# One binder, one macro domain: learning an interface by mutation

The target was a macro domain-containing protein from Comamonadaceae, and macro domains are best known for binding ADP-ribose. The binder was an 82-residue minibinder. Every structure and every binding outcome below was computed; nothing was measured at the bench.

Target sequence: MNIEVIYGNIIKQPDAQAIVNSANANLRFGSGVAGAIHGAAGDELEDYCEQFAPLALGAAIITPAFKLPNQFVIHTRAANYVTTDNAEEVLAQAVESMLKVAIENNVESIAMPAIGLGMFKMPPLLGARITAQVLTRDEWTSSCIKWIRICVADQALIPLYESAIAESQRK

Starting binder sequence: MTNLNLHLEGAYLTIVVDSSSKKKPKRRRVYRVKLRESAREKMRRYMRSGDVAGLLDIARSVLALFGDDDDDDPDLEINYSQ

Backbone model:
Amino acid sequence: MNIEVIYGNIIKQPDAQAIVNSANANLRFGSGVAGAIHGAAGDELEDYCEQFAPLALGAAIITPAFKLPNQFVIHTRAANYVTTDNAEEVLAQAVESMLKVAIENNVESIAMPAIGLGMFKMPPLLGARITAQVLTRDEWTSSCIKWIRICVADQALIPLYESAIAESQRK
Amino acid sequence: MTNLNLHLEGAYLTIVVDSSSKKKPKRRRVYRVKLRESAREKMRRYMRSGDVAGLLDIARSVLALFGDDDDDDPDLEINYSQ
């Protein structure tokens, strides 16, 4: 499984079979990543997601991508760091659930955002380290996933994610 | 126009969101969440110092939990108490 980090917009990744939404509990439009994805997918995505709300902490679901060029959106719910004492564990579960849902649906390529950062307030270095530790586990080596692209909206996050991946691979 | 009323009592933050527009009458939404300890200390500090930007930052993060953090309203007013 190849992992790359880019400065880029999550909704402009047409070569990925799935893009990942850093979802809120109600799977609503919201702002940030969720706002961008819902805005690009069109109103049908929010309407479709109603049946699955509320999304449990650390859980993920997969949906059609509607007006997005991708095949799927994977919605995963990390912790809100402001309201969750065990936010690190929940972030790890959210990344793991995202991967499991992808594998279950034969997804071979994923574009993902910096899950749990931004409005959900996970400290960037901590979030990057936890994400990298999950993505680099040996259990994904035999999976159908060929590549993962981490799309960050802030160039300062690139070295954090790249260093975290390199560190996790050395272990 | 959107009014945010924040009340912190012990570990719990209550956010009352009152909004209205030309298309819809006044809407009220109420959220009550337990804050982690570090967030409680930040809220108390911001309230003591009158740091409206800090209060708004935390409130928007809590609203994001519920998907109610739309940034389309240019007319925002915030009030707070302990």

The starting binder was modelled lying against several target loops. Its strand 3 and the loop after it ran beside target residues 80–84, with V33 packing on T83. R36's side chain hydrogen-bonded to the backbone of Y81 and T84, while its own backbone paired with that of V82. On helix 1, A39 packed on V82. Helix 2 supplied D57, in a salt bridge with K121; S61, bonded to N80 and M119; A64, packed on M119; and L65 and F66, whose backbones bonded to A25 and N26. Just past the helix, D69 sat on G30 and hydrogen-bonded to S31.

Each trial mutated the best design so far, called the parent. A variant became the new parent only if it was predicted to bind better.

## Trial 1: E37→K / D69→L

If the binder is given E37→K / D69→L, it will likely bind the target far worse, so the parent stayed. Position 37, on helix 1, only grazed the target's D85, with either side chain. D69 had packed on G30 and hydrogen-bonded to S31; L69 kept no steady contact. A plausible reason is that nonpolar leucine cannot replace aspartate's hydrogen bond, though the two mutations were not tested apart.

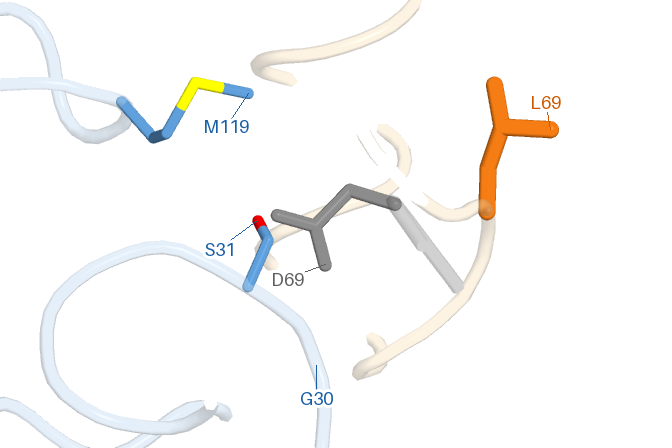
Binder mutation D69→L near target residues G30, S31 and M119, with the old side chain in gray, the new one in orange and the target's residues in blue. In every panel, a dashed line is a polar contact in that particular model; the discussion ignores those that don't recur across predictions.

## Trial 2: L35→M / A39→S / S61→K

Versus the parent, the L35→M / A39→S / S61→K variant is probably much the weaker binder, and it was set aside. The model could not place it reliably on the target, so only the lost contacts can be described. L35 had lightly touched V82 and T83, and A39 had packed on V82. S61 had the most to lose: hydrogen bonds to N80 and to the backbone of M119, plus packing on K121. Lysine there would bring a positive charge close to K121, a likely source of repulsion, but the trial cannot separate the three changes.

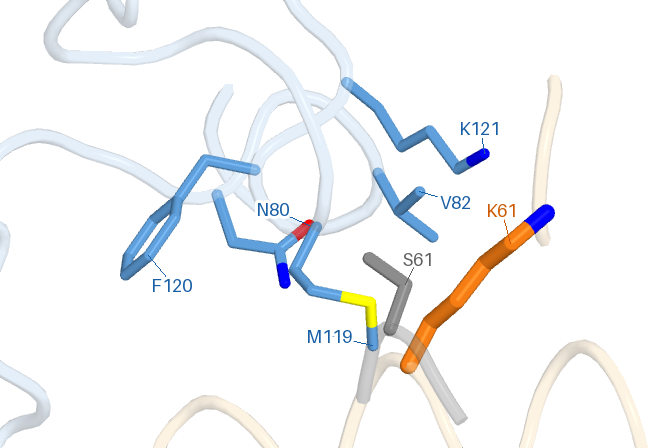
Binder mutation S61→K near target residues N80, V82, M119, F120 and K121.

## Trial 3: R60→W / V62→N / L65→Y

Trial 3 evaluated R60→W / V62→N / L65→Y on helix 2. This binder is predicted to bind far more weakly than the parent, which was kept. Again the variant had no dependable placement. In the parent, R60 brushed M119, V62 brushed N80, V82 and T83, and L65 joined A25 backbone to backbone. Two of the new side chains are large aromatics, so crowding is a possible explanation, but the model does not show which mutation did the harm.

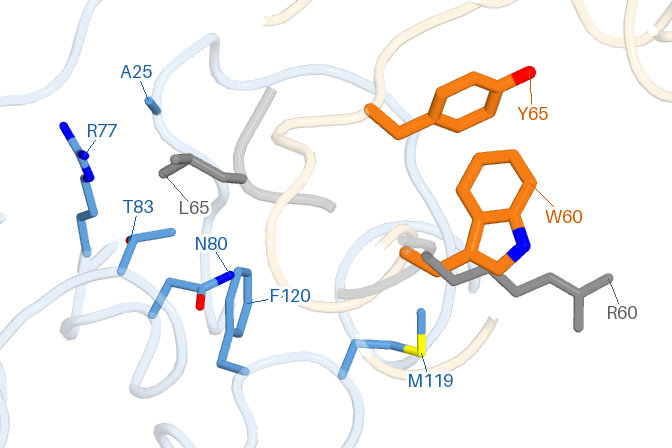
Binder mutations L65→Y and R60→W, laid onto the earlier design's pose, near target residues A25, R77, N80, T83, M119 and F120.

## Trial 4: V33→T / D57→E

The short version for V33→T / D57→E: likely much worse binding, with no change of parent. V33, on strand 3, had packed on T83, and D57, on helix 2, had formed a salt bridge with K121. Both swaps look mild. Threonine is close to valine in size but more polar, and glutamate keeps aspartate's charge on a longer side chain. The variant's position on the target was uncertain, so the contacts do not explain why so modest a pair should cost so much.

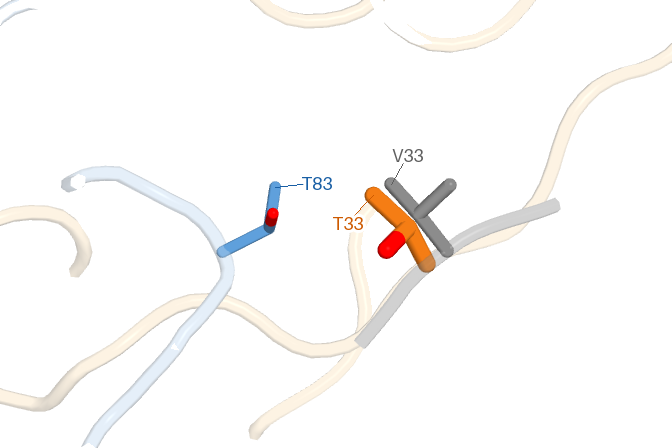
Binder mutation V33→T near target residue T83.

## Trial 5: L35→V / A39→L / V62→M

Entry — L35→V / A39→L / V62→M, binder against the target: a large predicted regression from the parent, which remained in use. All three positions face the V82 and T83 stretch. A39 had packed on V82, while L35 and V62 made only light contacts. The replacements were all nonpolar, so polarity was hardly the issue. Leucine is much bulkier than alanine and may have crowded V82, but with no trustworthy pose that remains a guess.

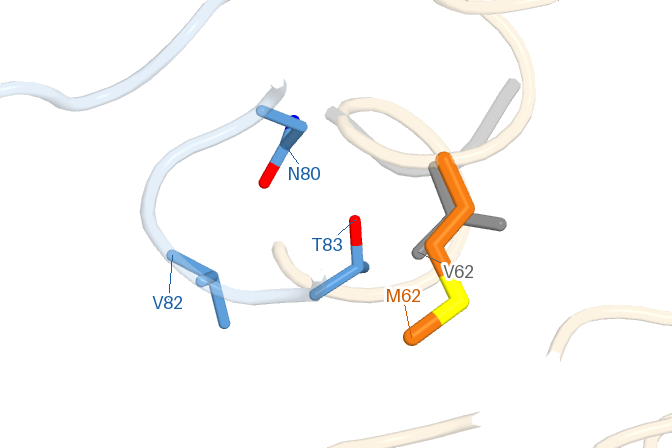
Binder mutation V62→M near target residues N80, V82 and T83.

## Trial 6: R60→N / A64→I / D69→E

If the binder is given R60→N / A64→I / D69→E, it will likely bind the target far worse, and the parent was retained. Before the change, R60 grazed M119, A64 packed on M119, and D69 packed on G30 and bonded to S31. Glutamate preserves the charge at 69, and isoleucine stays nonpolar at 64, but both are larger than what they replaced. Added bulk may therefore be the problem, although the modelled placement was too unsure to confirm it.

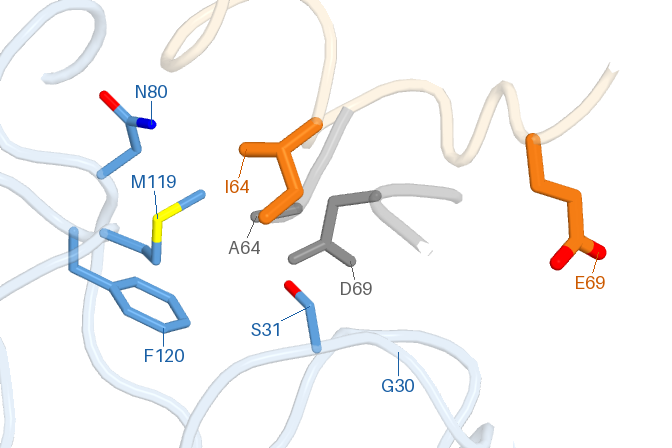
Binder mutations A64→I and D69→E near target residues G30, S31, N80, M119 and F120.

## Trial 7: K34→R / L76→V

Versus the parent, the K34→R / L76→V variant is probably the stronger binder, and it became the new parent. K34, on strand 3, had only skimmed V82 and T83. R34 was modelled in a salt bridge with the target's D85. Position 76, on strand 4, had no steady target contact before or after. The new pairing of opposite charges is the likeliest reason for the gain, though the mutations were made together.

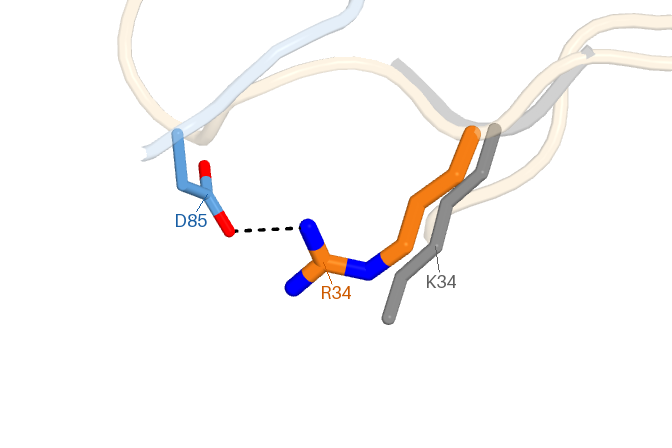
Binder mutation K34→R near target residue D85.

## Trial 8: R36→V / A64→V / F66→L

Trial 8 evaluated R36→V / A64→V / F66→L. This binder is predicted to bind far more weakly than the parent, so R34 and V76 were carried forward without these additions. R36's side chain had hydrogen-bonded to the backbone of Y81 and T84 and packed on Y81 and V82. Valine is short and nonpolar and cannot make those bonds, which probably contributed. A64's packing on M119 and F66's backbone bond to N26 were also put at risk, and the variant could not be placed with assurance.

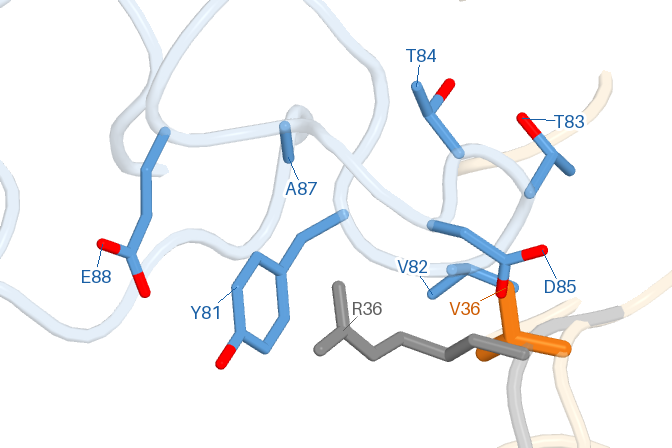
Binder mutation R36→V near target residues Y81, V82, T83, T84, D85, A87 and E88.

## Trial 9: N5→T / Y12→H

The short version for N5→T / Y12→H: likely no change, and the parent stood. These residues lie on strands 1 and 2, and neither had a steady contact with the target, before or after. That distance from the interface probably accounts for the flat result.

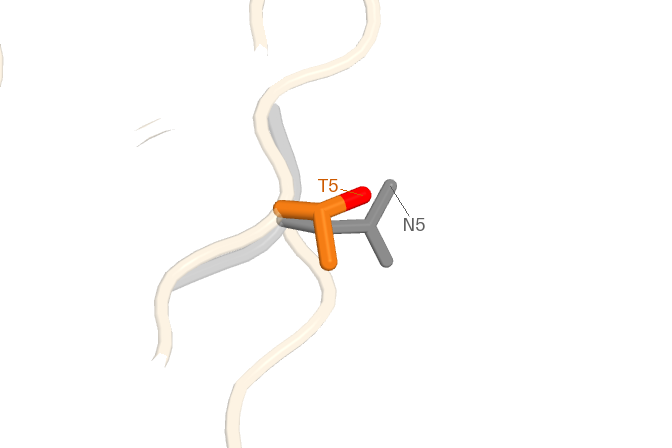
Binder mutation N5→T, with no target residue close enough to be drawn.

## Trial 10: D69→V / D72→A

Entry — D69→V / D72→A, binder against the target: a large predicted regression from the parent, which was not replaced. V69 still packed on S31 but lost the hydrogen bond to it and the packing on G30. Elsewhere, A64 gained packing on F120. D72 never had a steady target contact. The likely cost is the lost polar contact at 69, since valine's side chain cannot hydrogen-bond, but D72→A was not tested separately.

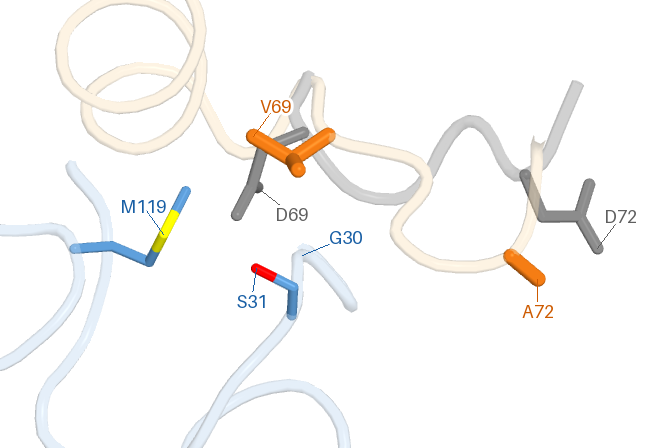
Binder mutations D69→V and D72→A near target residues G30, S31 and M119.

## Trial 11: R60→N / S61→R / F66→G

If the binder is given R60→N / S61→R / F66→G, it will likely bind the target far worse, and the parent was unchanged. S61 had bonded to N80 and M119 and packed on K121; F66 had offered a backbone bond to N26; R60 had barely met M119. Arginine at 61 is large and positively charged, an unpromising neighbor for K121. Glycine, which tends to loosen helices, came in alongside it, so blame cannot be divided, and no reliable pose was available.

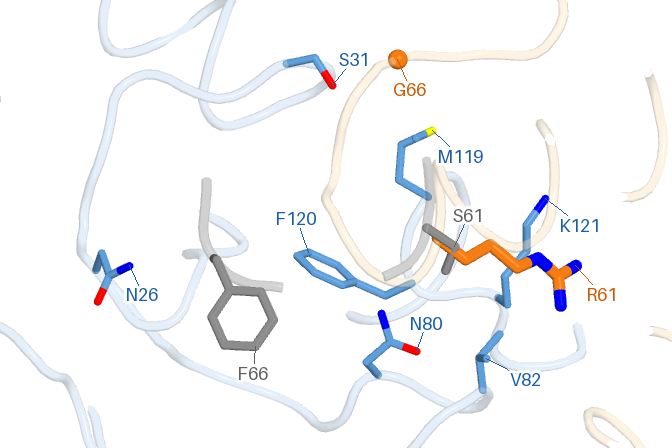
Binder mutations S61→R and F66→G, laid onto the earlier design's pose, near target residues N26, S31, N80, V82, M119, F120 and K121.

## Trial 12: N5→T / A39→S / L65→E

Versus the parent, the N5→T / A39→S / L65→E variant is probably the stronger binder, and it took over as parent. S39 kept the packing on V82 and added a side-chain hydrogen bond to V82's backbone. E65 kept the backbone pairing with A25 and gained a salt bridge with R77, a hydrogen bond to T83 and packing on N80. These new polar contacts probably explain the gain, though their shares are unknown. N5→T had no steady contact here and had made no predicted difference when paired with Y12→H.

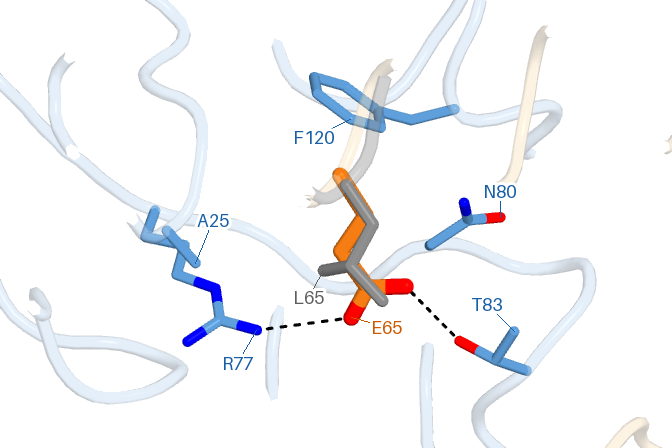
Binder mutation L65→E near target residues A25, R77, N80, T83 and F120.

## Trial 13: R36→K / S39→D / E65→H

Trial 13 evaluated R36→K / S39→D / E65→H. This binder is predicted to bind far more weakly than the parent, which kept its place. K36 preserved R36's contacts and also packed on D85. D39 still packed on V82 but lost the hydrogen bond to its backbone. H65 exchanged the salt bridge with R77 for a hydrogen bond, lost T83 and packed on A79 as well as N80. The binder's R27 also ended up near the target's R28, two like charges. Losing negative charge opposite R77 may have hurt, but several things changed at once.

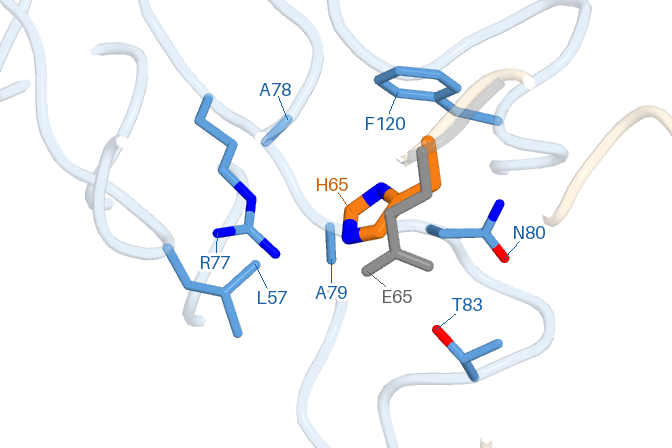
Binder mutation E65→H near target residues L57, R77, A78, A79, N80, T83 and F120.

## Trial 14: M1→G / M47→L / E77→T

The short version for M1→G / M47→L / E77→T: likely no change, so the parent continued. The three sites, on strand 1, helix 1 and strand 4, had no steady target contact in either version. With nothing at the interface altered, a neutral prediction is unsurprising.

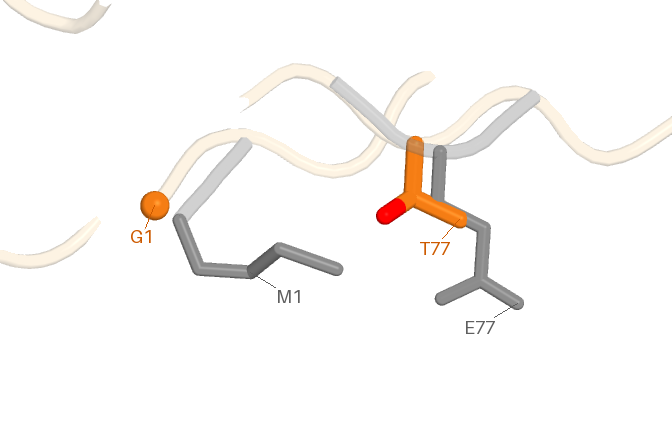
Binder mutations M1→G and E77→T, with no target residue close enough to be drawn.

## Trial 15: S39→I / S61→V / E65→W

Entry — S39→I / S61→V / E65→W, binder against the target: a large predicted regression from the parent, which was kept. Three polar residues became nonpolar ones. At stake were S39's hydrogen bond to V82's backbone, S61's side-chain bonds to N80 and M119, and E65's salt bridge with R77 and bond to T83. None of the new side chains could replace all of that polar bonding, the probable reason for the fall, although the variant had no clear placement.

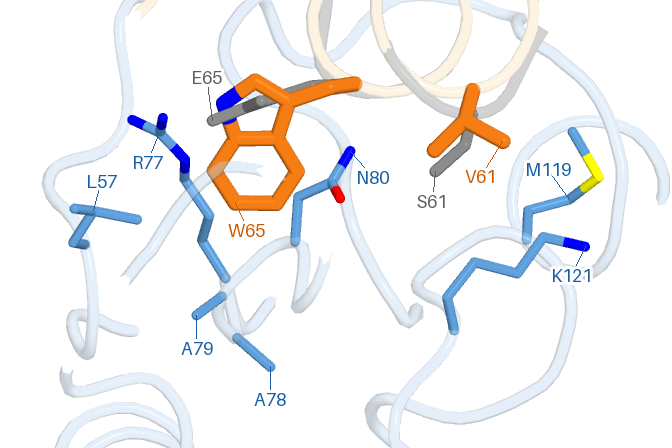
Binder mutations E65→W and S61→V near target residues L57, R77, A78, A79, N80, M119 and K121.

## Trial 16: M47→L / Q82→N

If the binder is given M47→L / Q82→N, it will likely bind the target no differently, and the parent remained. Position 47 is on helix 1 and position 82 is the chain's last residue. Neither had a steady target contact, and both swaps were chemically conservative, which fits the result.

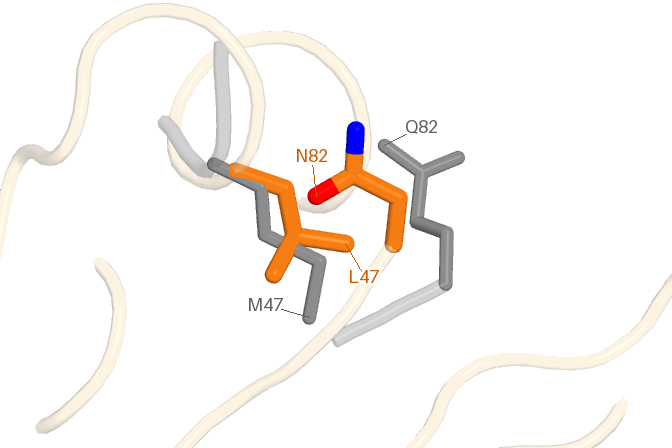
Binder mutations M47→L and Q82→N, with no target residue close enough to be drawn.

## Trial 17: K26→A / D75→T

Versus the parent, the K26→A / D75→T variant is probably an equally good binder, and the parent was left as it was. Both loop residues lost a charge, one positive and one negative. Neither had held a steady contact with the target, so those charges were probably too remote to matter.

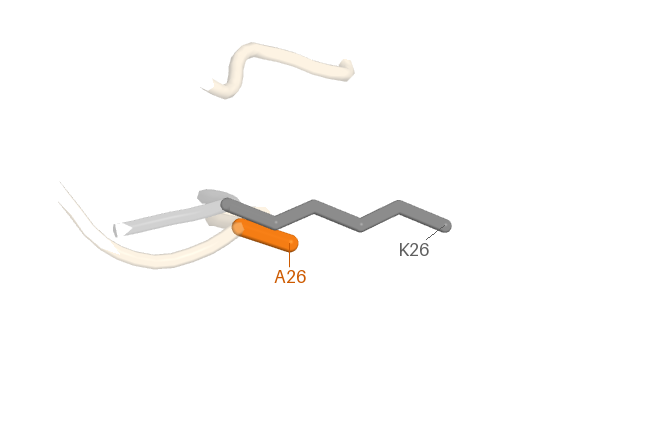
Binder mutation K26→A, with no target residue close enough to be drawn.

## Trial 18: E65→D / F66→Y / D69→S

Trial 18 evaluated E65→D / F66→Y / D69→S. This binder is predicted to bind about as strongly as the parent, which was retained. D65 kept the backbone pairing with A25 and the packing on N80 but lost the salt bridge with R77 and the bond to T83. Y66 kept its backbone bond to N26. S69 only lightly touched G30 and S31. The contacts do not explain why those losses cost nothing.

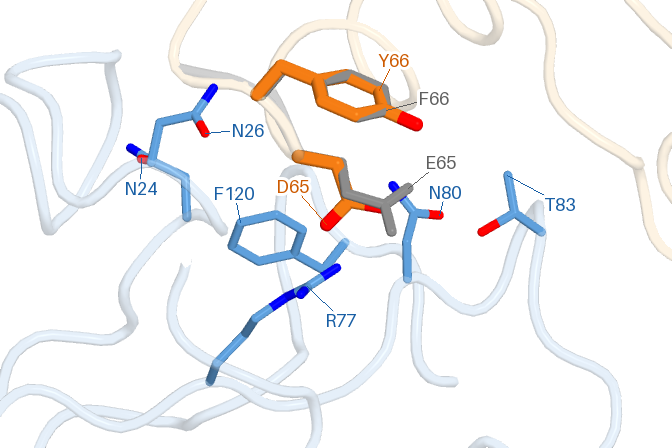
Binder mutations E65→D and F66→Y near target residues N24, N26, R77, N80, T83 and F120.

## The overall best design

The best design was the parent set in trial 12. It carried N5→T, K34→R, A39→S, L65→E and L76→V, and was predicted to bind far better than the starting binder.

Final binder sequence: MTNLTLHLEGAYLTIVVDSSSKKKPKRRRVYRVRLRESSREKMRRYMRSGDVAGLLDIARSVLAEFGDDDDDDPDVEINYSQ

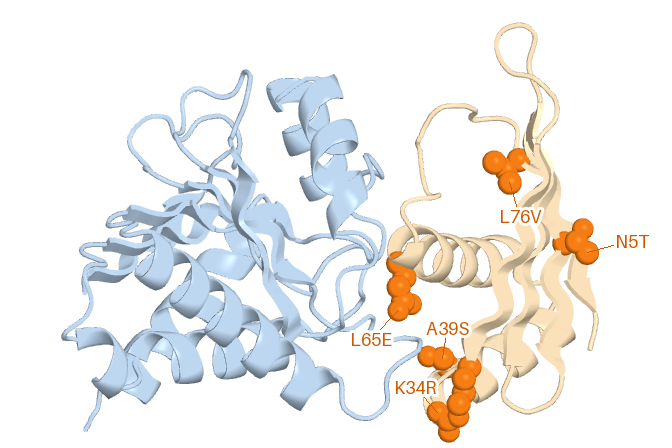
The whole final complex, with the target in pale blue, the binder in pale orange and the side chains that differ from the start as orange spheres.

## What this target wants from a binder

The predictions favor a binder that meets the target's 80–84 stretch with small or polar groups and places charge opposite charge. At position 34, arginine facing D85 came with a gain. At 36, arginine reaches the backbone of Y81 and T84; lysine kept those contacts, but its only trial failed among other changes. Position 39 suits a small residue, with serine in the best design. Serine also appeared in one losing combination, as did leucine, isoleucine and aspartate in others.

On helix 2, position 61 is best left as serine, since lysine, arginine and valine all appeared only in much weaker variants. Alanine at 64 likewise had no successful replacement. Position 65 favors an acid: glutamate arrived with a gain and aspartate held level, while tyrosine, histidine and tryptophan came with large losses. The salt bridge with R77 may therefore help without being essential. F66 contributes through its backbone, and tyrosine was tolerated there. At 69, aspartate or serine held up, whereas leucine, valine and glutamate did not. V33 and D57 were changed only once, together, so keeping both is the cautious choice.

The things to avoid are extra positive charge near K121, bulk where alanine or serine fits closely, and nonpolar side chains where the target offers hydrogen bonds. Mutations far from the interface mostly changed nothing in the predictions. Because most trials combined several mutations, these are leanings to test one at a time, not settled rules.